The target is a pentapeptide repeat-containing protein: MGRSEIHLPADWSKSAAGPSNRYEGKTFTGRVLLDGASFERCEFKGAVLIYAGGVPPRIANCSFVQTSFEFQDAAGRTLAFLQAMAAPSSGLSAVFKASFARLFGH

The starting template is an antibody Fv, numbered sequentially along each chain: VH: EVKLDETGGGLVQPGRPMKLSCVASGFEDLPNNLNWVRQSPEKGLEWVAQILGSTSNPETYYSDSVKGRFTISRDDSKSSVYLQMNNLRVEDMGIYYCTGEEDDTLYWGQGTSVTVSS VL: DVVMTQTPLSLPVSLGDQASISCRSSQSVQSKFGNTYLRWYLQKPGQSPKVLIYKASNRDSGVPDRFSGSGSGTDFTLKISRVEAEDLGVYFCSQDMRSPNTFGGGTKLEIK

Predicted starting complex, target first:
Amino acid sequence: MGRSEIHLPADWSKSAAGPSNRYEGKTFTGRVLLDGASFERCEFKGAVLIYAGGVPPRIANCSFVQTSFEFQDAAGRTLAFLQAMAAPSSGLSAVFKASFARLFGH
Amino acid sequence: EVKLDETGGGLVQPGRPMKLSCVASGFEDLPNNLNWVRQSPEKGLEWVAQILGSTSNPETYYSDSVKGRFTISRDDSKSSVYLQMNNLRVEDMGIYYCTGEEDDTLYWGQGTSVTVSS
Amino acid sequence: DVVMTQTPLSLPVSLGDQASISCRSSQSVQSKFGNTYLRWYLQKPGQSPKVLIYKASNRDSGVPDRFSGSGSGTDFTLKISRVEAEDLGVYFCSQDMRSPNTFGGGTKLEIK
Repeated sequence: MGRSEIHLPADWSKSAAGPSNRYEGKTFTGRVLLDGASFERCEFKGAVLIYAGGVPPRIANCSFVQTSFEFQDAAGRTLAFLQAMAAPSSGLSAVFKASFARLFGH
Repeated sequence: EVKLDETGGGLVQPGRPMKLSCVASGFEDLPNNLNWVRQSPEKGLEWVAQILGSTSNPETYYSDSVKGRFTISRDDSKSSVYLQMNNLRVEDMGIYYCTGEEDDTLYWGQGTSVTVSS
Repeated sequence: DVVMTQTPLSLPVSLGDQASISCRSSQSVQSKFGNTYLRWYLQKPGQSPKVLIYKASNRDSGVPDRFSGSGSGTDFTLKISRVEAEDLGVYFCSQDMRSPNTFGGGTKLEIK
């Protein structure tokens, strides 16, 4: 995969109180817990970014190279539930599409 | 001691399938970025496939020469990565390596040989 | 895909010589923040490739200091200050900035 850019919503990190895990100008290559952390001008190379459903991270002006997301705990369970709703066989896909249309472009 | 160990190679006729396995040991967690790379005298080192992520829906990528015929997969509970190769061709012949990246370190297995001959 | 071009294809040397191998990429392999995702490898006969240099200029663990890498952007050089018998083999460069990861064609370092 080539270089990718991820845009987080403006309020994604709004609830991240001045966390003790503030990173600036650092390169990450491993598994990185996002919950409660702040990242400014960081680069992620071959990393796994983990969100577990806690305090949302603040992520600003970062670079992502061959990097993926993993959702654990409450975030993982929420994602699995949304995926089940979105499946055509669920009978709920129309409700899902109407309720979450903004996830995919507006 | 970190180690990647490829198995499953051998002789196969064109058009037939073969599955390669790579067992990782010495890692706390199987790396996020895992690849298969092959080597032949004609083409040298050639990237074949990549799997990125460890969720139920990881990202997978394939070189154009194998797309639609090869499938990369992983099983983190067995510390393993796989390459299912269908409809093998003579040009797929070579030594297949798995690679794993952890931090700035790239690990290579010792390779498994695939011979495609009628 | 990023094309990696190595020169020369074959480099005959005498032991004790300095050797220099070039690798050029068709696109920049340098990130927004200046990290250059280029590796150099040595492959000895019957063995898998072994990493010598990562991020263009950093020696991998256990690699002798007679190996050095330099360059940025698209042009890269591996130098061996004093070739020893154990250095003989085929040298490769690779990039992992842009998918798919791609490799140079190799440079064979061999005795004159």

All structures and binding outcomes here are computed predictions, not measurements.

Does heavy G53P with light F33R/N35I cost any binding?

Result: Yes, predicted binding falls sharply. In the template, light F33 rests against target R41, C42, E43, C62 and S63, light N35 hydrogen-bonds to E43, and heavy G53 grazes S68. The variant cannot be placed reliably, so its contacts are unknown.

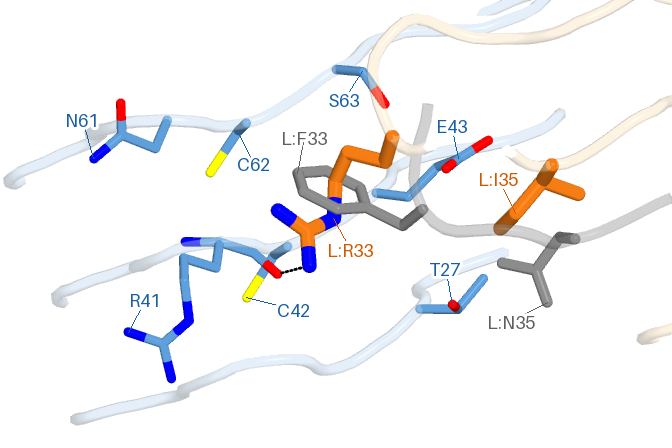
Light F33R/N35I near target R41, E43 and S63, with old side chains gray, new ones orange and target residues blue. In every panel, a dashed line is a polar contact in that particular model; only those that persist from model to model count as bonds in the text.

Does heavy Q50T/L52I with light K32R improve binding, or is it a liability?

Result: It is a serious predicted liability. Heavy Q50 and L52 originally touch target Q66, while light K32 hydrogen-bonds to target N61. The mutations are chemically modest, but no dependable pose emerges to explain the loss.

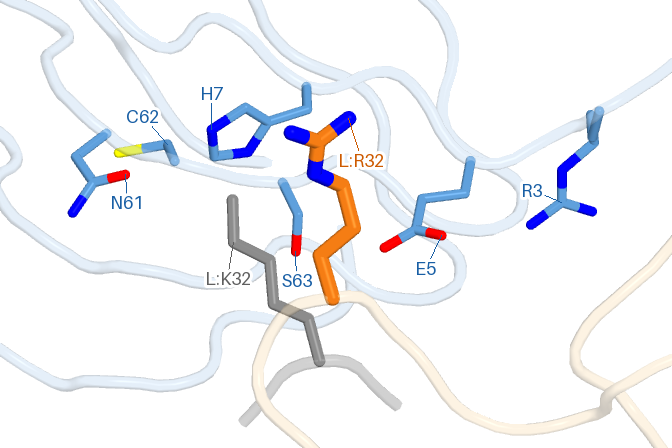
Light K32R near target E5, N61 and S63.

Plainly, does heavy N32I with light N35Y help or harm binding?

Result: It harms predicted binding. Heavy N32 hydrogen-bonds to target S68 and the A47 backbone, which an isoleucine side chain cannot do. Tyrosine may also fit poorly beside target E43, though the new geometry is uncertain.

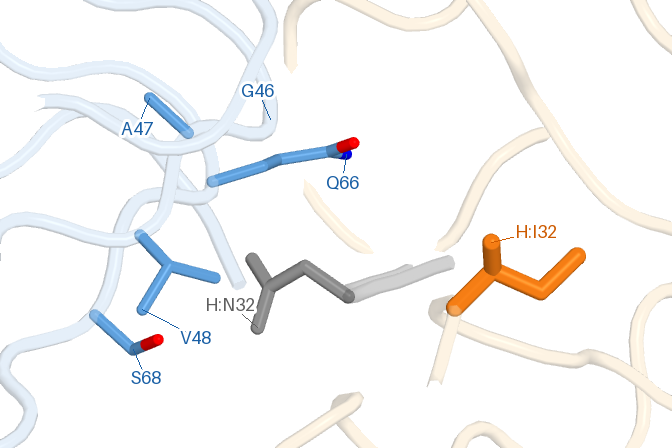
Heavy N32I, overlaid on the template's pose, near target A47, V48 and S68.

Is any binding lost with heavy N32W and light K32D/R98M?

Result: Yes, the predicted loss is large. Tryptophan brings bulk to a small polar site beside target V48, aspartate reverses a charge near N61, and methionine replaces an arginine that skims Q66. Without a trustworthy pose, none can be singled out.

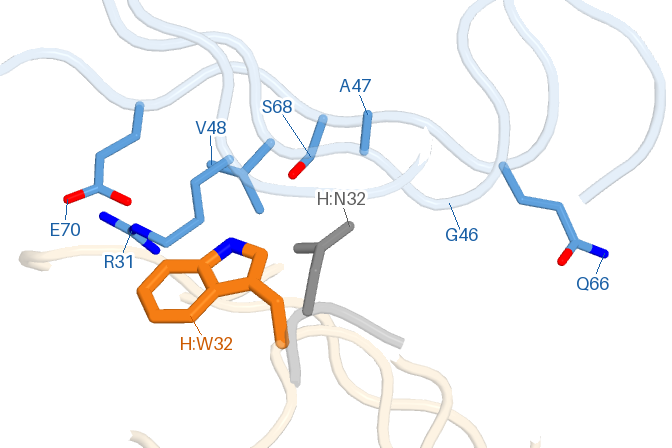
Heavy N32W, overlaid on the template's pose, near target A47, V48 and S68.

Is heavy L52M with light Y37K an improvement or a liability?

Result: It is a major liability in the prediction. Heavy L52 lies against target Q66, while light Y37 hydrogen-bonds to target E43 and leans on K45. The new arrangement is unresolved, but lysine lacks the ring and might repel K45.

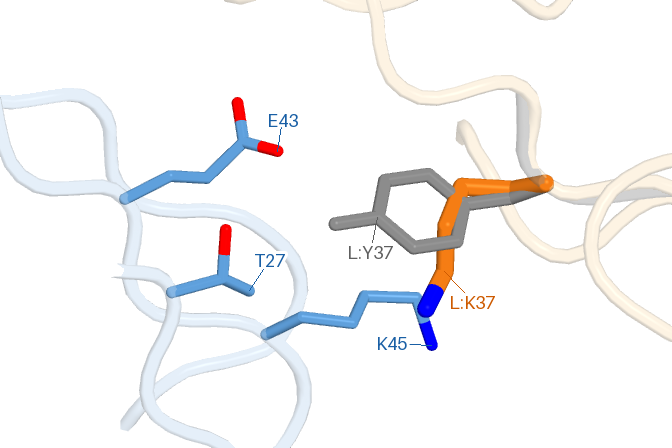
Light Y37K, overlaid on the template's pose, near target E43 and K45.

Does heavy E101Y with light N35H/N101I help or harm?

Result: It greatly harms modelled binding. Heavy E101 forms a salt bridge with target K45, and light N35 and N101 hydrogen-bond to target E43 and Q66, respectively. Replacing these polar partners together probably costs too much, although no reliable pose confirms it.

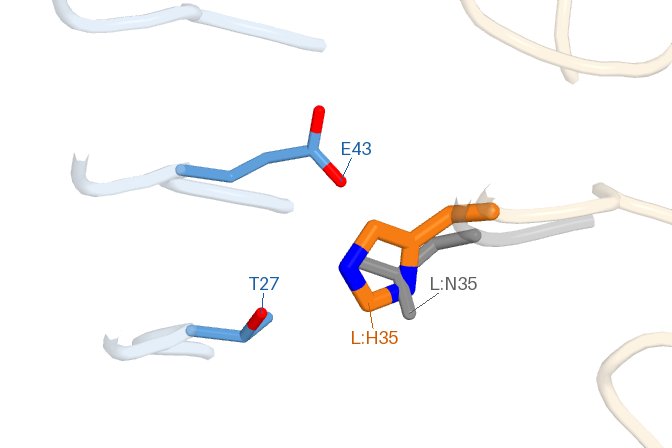
Light N35H, overlaid on the template's pose, near target T27 and E43.

Does light S31T/R98Y cost us anything?

Result: No, it gains predicted binding and becomes the template. Light T31 keeps serine's hydrogen bond to target E43 and, with its extra methyl group, adds packing against R3 and E43. Light Y98 bonds through its backbone to target Q66, which arginine only brushed, and light N35 now also presses against E43. Either mutation could be responsible.

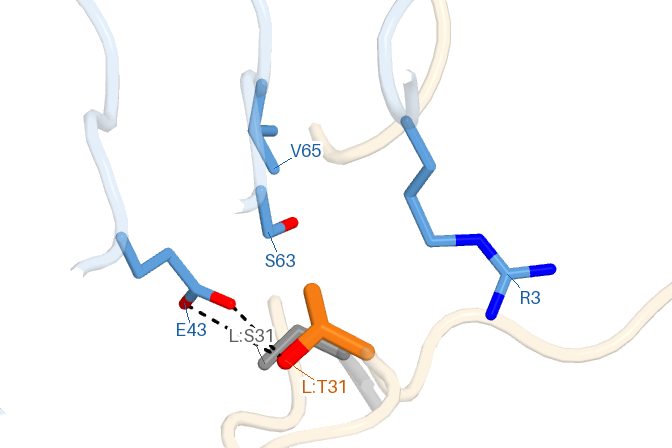
Light S31T near target R3 and E43.

Does heavy L52R with light K32E/N35K improve binding, or is it a liability?

Result: It is a severe predicted liability. Light K32 pairs with target E5 in this template, so glutamate could turn attraction into repulsion. The other mutations put long, charged side chains where neutral ones meet target Q66 and E43. Where they settle is unclear.

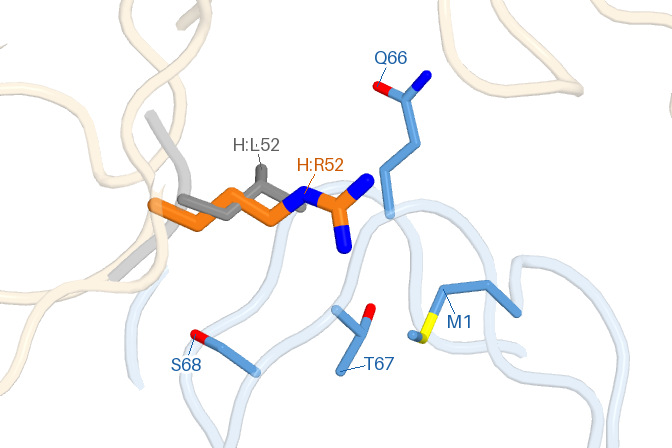
Heavy L52R, overlaid on the template's pose, near target Q66 and S68.

Put plainly, does light T31G/Y98K/N101D help or harm?

Result: It badly harms computed binding. Glycine removes the side chain that holds target E43, while lysine and aspartate put charges at positions that bond to Q66. Both changes are plausible causes, but the variant has no convincing pose.

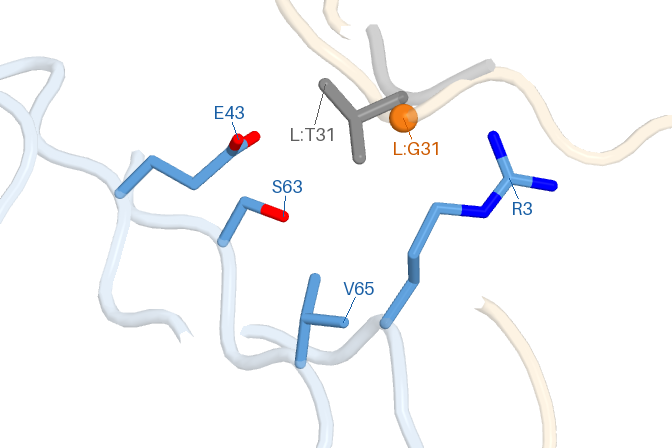
Light T31G, overlaid on the template's pose, near target R3 and E43.

Does heavy N57L with light S99P cost any binding?

Result: Yes, predicted binding drops. Heavy N57 has no stable contact, whereas leucine reaches the hydrophobic target residues F71 and L79. Light P99 also sits more firmly against target Q66 than serine does. These added contacts do not explain the loss.

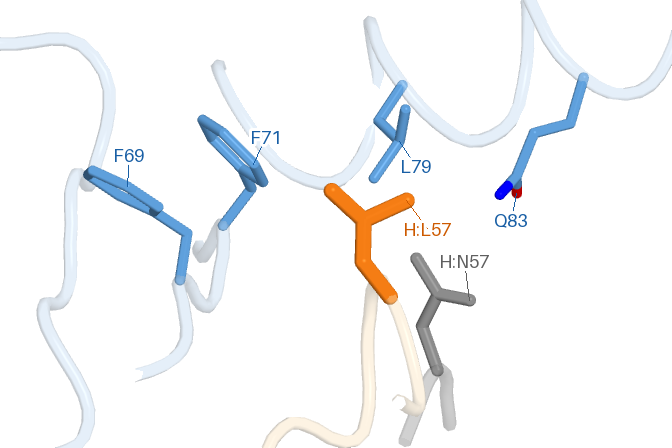
Heavy N57L near target F71 and L79.

Is heavy S54N with light F33L/Y37A an improvement or a liability?

Result: It is a large predicted liability. Heavy S54 originally bonds to target E70, and the two light-chain rings cover the surface around target E43. Alanine cannot reproduce light Y37's hydrogen bond or broad packing, a possible cause given no firm pose to inspect.

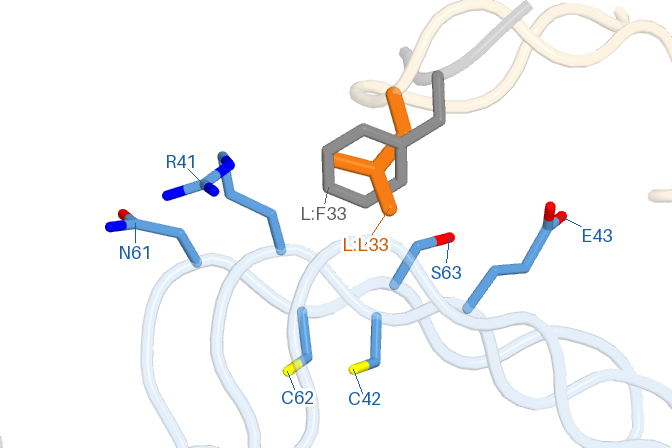
Light F33L near target R41, E43 and S63.

Does heavy N33V/N57L with light V29L help or harm?

Result: It helps predicted binding, and all three mutations enter the template. Heavy V33 trades a hydrogen bond with target Q66 for packing against G46, and heavy L57 reaches target F71 and L79. Nearby, heavy L52 gains contact with target S68, and heavy S54 gains hydrogen bonds to S68 and F69. Light L29, like valine, makes no lasting contact, so the heavy mutations seem the likelier contributors.

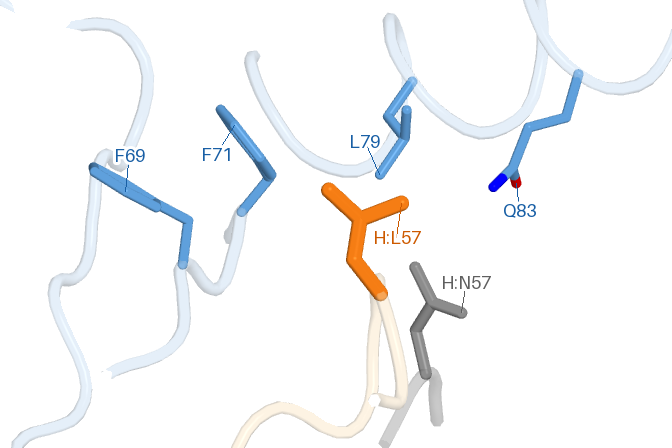
Heavy N57L near target F69, F71 and L79.

Is any binding lost with heavy D103Q and light F33M/S99Y?

Result: No, predicted binding roughly holds, and the template stays. Heavy Q103 loses the hydrogen bond to target T29, light M33 shifts toward target G25 and K26, and light K32 releases N61. Target Q66 gains packing from light Y99 and a hydrogen bond from heavy Q50, perhaps compensating.

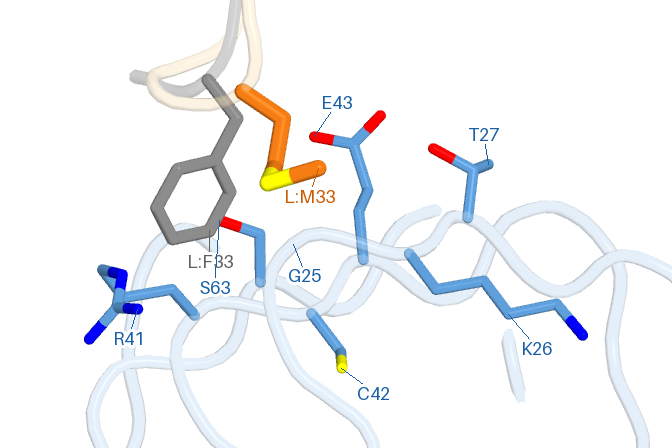
Light F33M near target G25, K26, C42 and E43.

Does heavy V33H/L52T improve binding, or is it a liability?

Result: It is a predicted liability. Histidine stays against target G46 and adds a bond to the Q66 backbone. The shorter threonine keeps target S68 but loses Q66 and T67, and heavy S54 loses its backbone bond to S68. These losses may outweigh the gains.

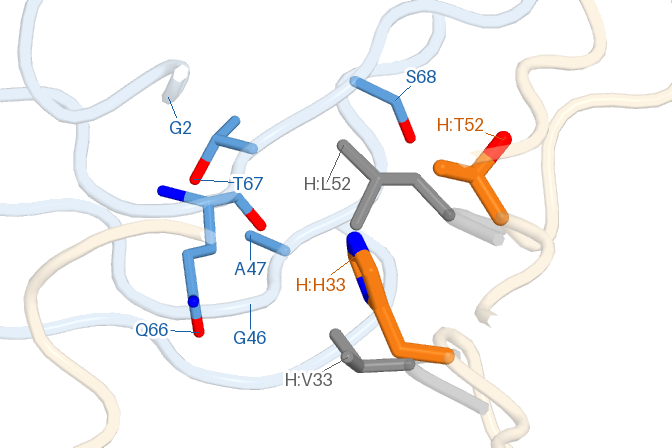
Heavy V33H/L52T near target G46, Q66 and S68.

Plainly, does heavy S54A/D103S with light F33Y help or harm?

Result: It harms modelled binding. Lacking a hydroxyl, heavy A54 loses the bond to the target F69 backbone, and heavy S103 no longer bonds to T29. Light Y33 gains a bond to the target N61 backbone as light K32 loses its own to N61. The depleted hydrogen bonding may be the cause.

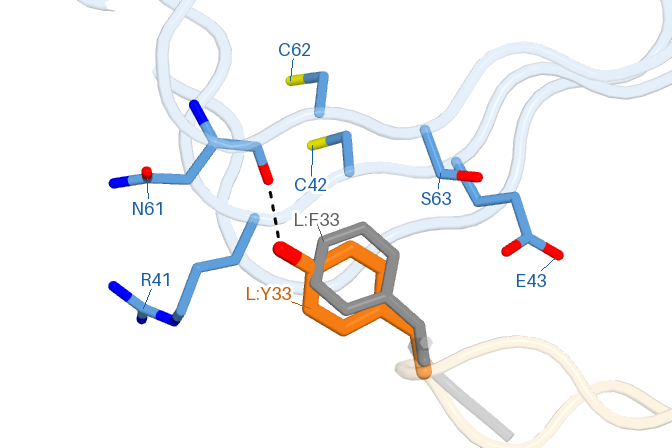
Light F33Y near target R41, N61 and S63.

Does light F33L/S99P/P100L cost us anything?

Result: No, predicted binding improves, and this becomes the template. Light L33 leaves phenylalanine's broad patch around target R41 and S63 for G25 and E43. Light P99 only skims target Q66, and light position 100 has no steady contact before or after. The contacts do not readily explain the gain.

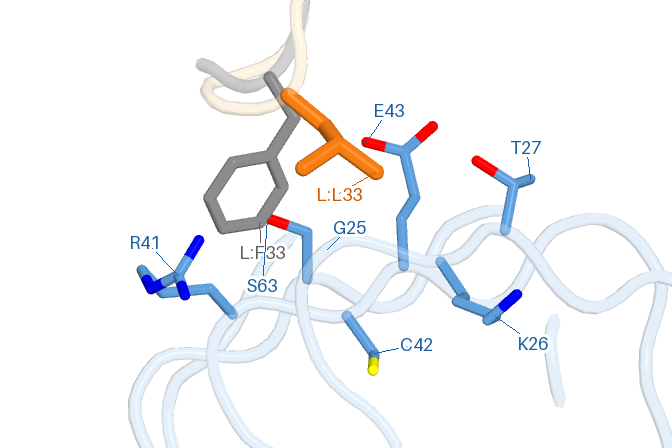
Light F33L near target G25, R41 and E43.

Is heavy L52R/L57M with light P99W an improvement or a liability?

Result: It is a major predicted liability. Heavy R52 keeps target Q66 but loses S68, heavy M57 keeps L79 but loses F71, and light W99 hardly reaches Q66. Heavy S54 also lets go of target S68, F69 and E70, suggesting that its loop is displaced.

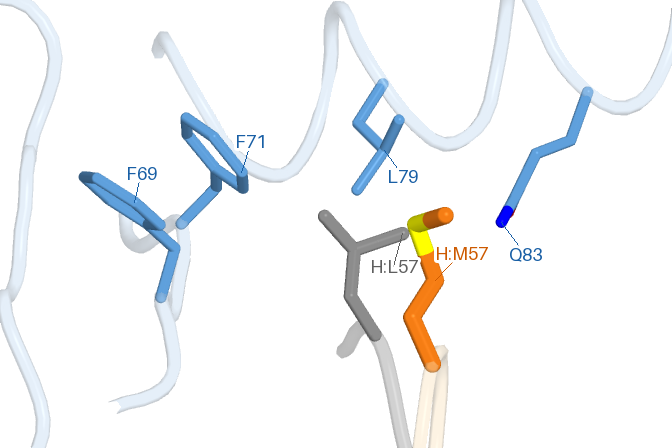
Heavy L57M near target F71 and L79.

Does heavy L52F with light T31G/P99R help or harm?

Result: It greatly harms predicted binding. The bulkier heavy F52 exchanges target S68 for G46 and V48, heavy S54 loses its hold on target S68 through E70, and light G31 gives up E43. New hydrogen bonds, including one from light R99 to the target Q66 backbone, apparently cannot compensate.

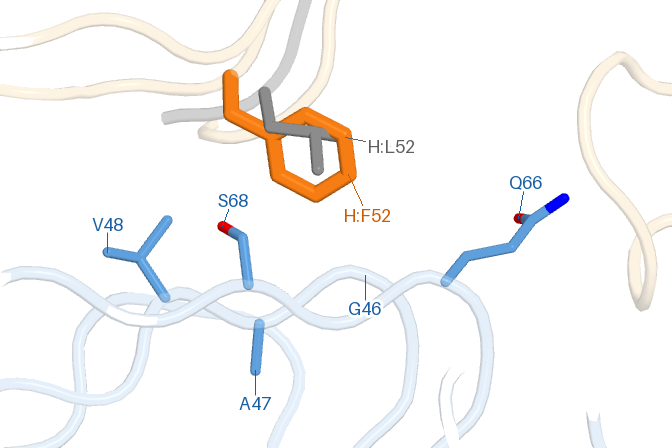
Heavy L52F, with the template overlaid on the new pose, near target G46, V48, Q66 and S68.

The best design, predicted to bind far better than the start, carries heavy N33V/N57L and light V29L/S31T/F33L/R98Y/S99P/P100L: VH: EVKLDETGGGLVQPGRPMKLSCVASGFEDLPNVLNWVRQSPEKGLEWVAQILGSTSLPETYYSDSVKGRFTISRDDSKSSVYLQMNNLRVEDMGIYYCTGEEDDTLYWGQGTSVTVSS VL: DVVMTQTPLSLPVSLGDQASISCRSSQSLQTKLGNTYLRWYLQKPGQSPKVLIYKASNRDSGVPDRFSGSGSGTDFTLKISRVEAEDLGVYFCSQDMYPLNTFGGGTKLEIK

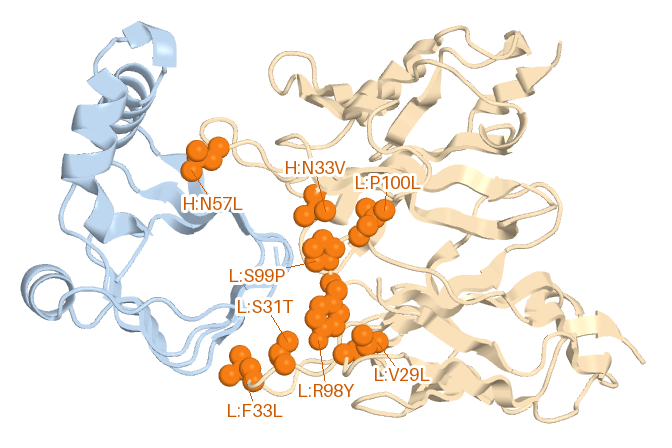
The final complex, with the target pale blue, the binder pale orange and side chains that differ from the start as orange spheres.

The predictions favor a polar core of hydrogen bonds and matched charges. Target E43 takes hydroxyl and amide partners from light T31, N35 and Y37. Target K45 pairs with the acidic heavy E101 and light D96, and target Q66 bonds with light N101.

Beside this core, they favor moderately sized aliphatic side chains: heavy V33 against target G46, heavy L52 against Q66 and S68, and heavy L57 against F71 and L79. Small polar residues at heavy 32 and 54 bond to the target backbone.

They disfavor replacing heavy L52, heavy N32 or light K32, N35 or Y37, and putting glycine at light 31, although these changes are only seen alongside others. Context matters: heavy N57L, light F33L and light S99P each appear in both a poorer and a better variant, so the predictions support them as part of a combination.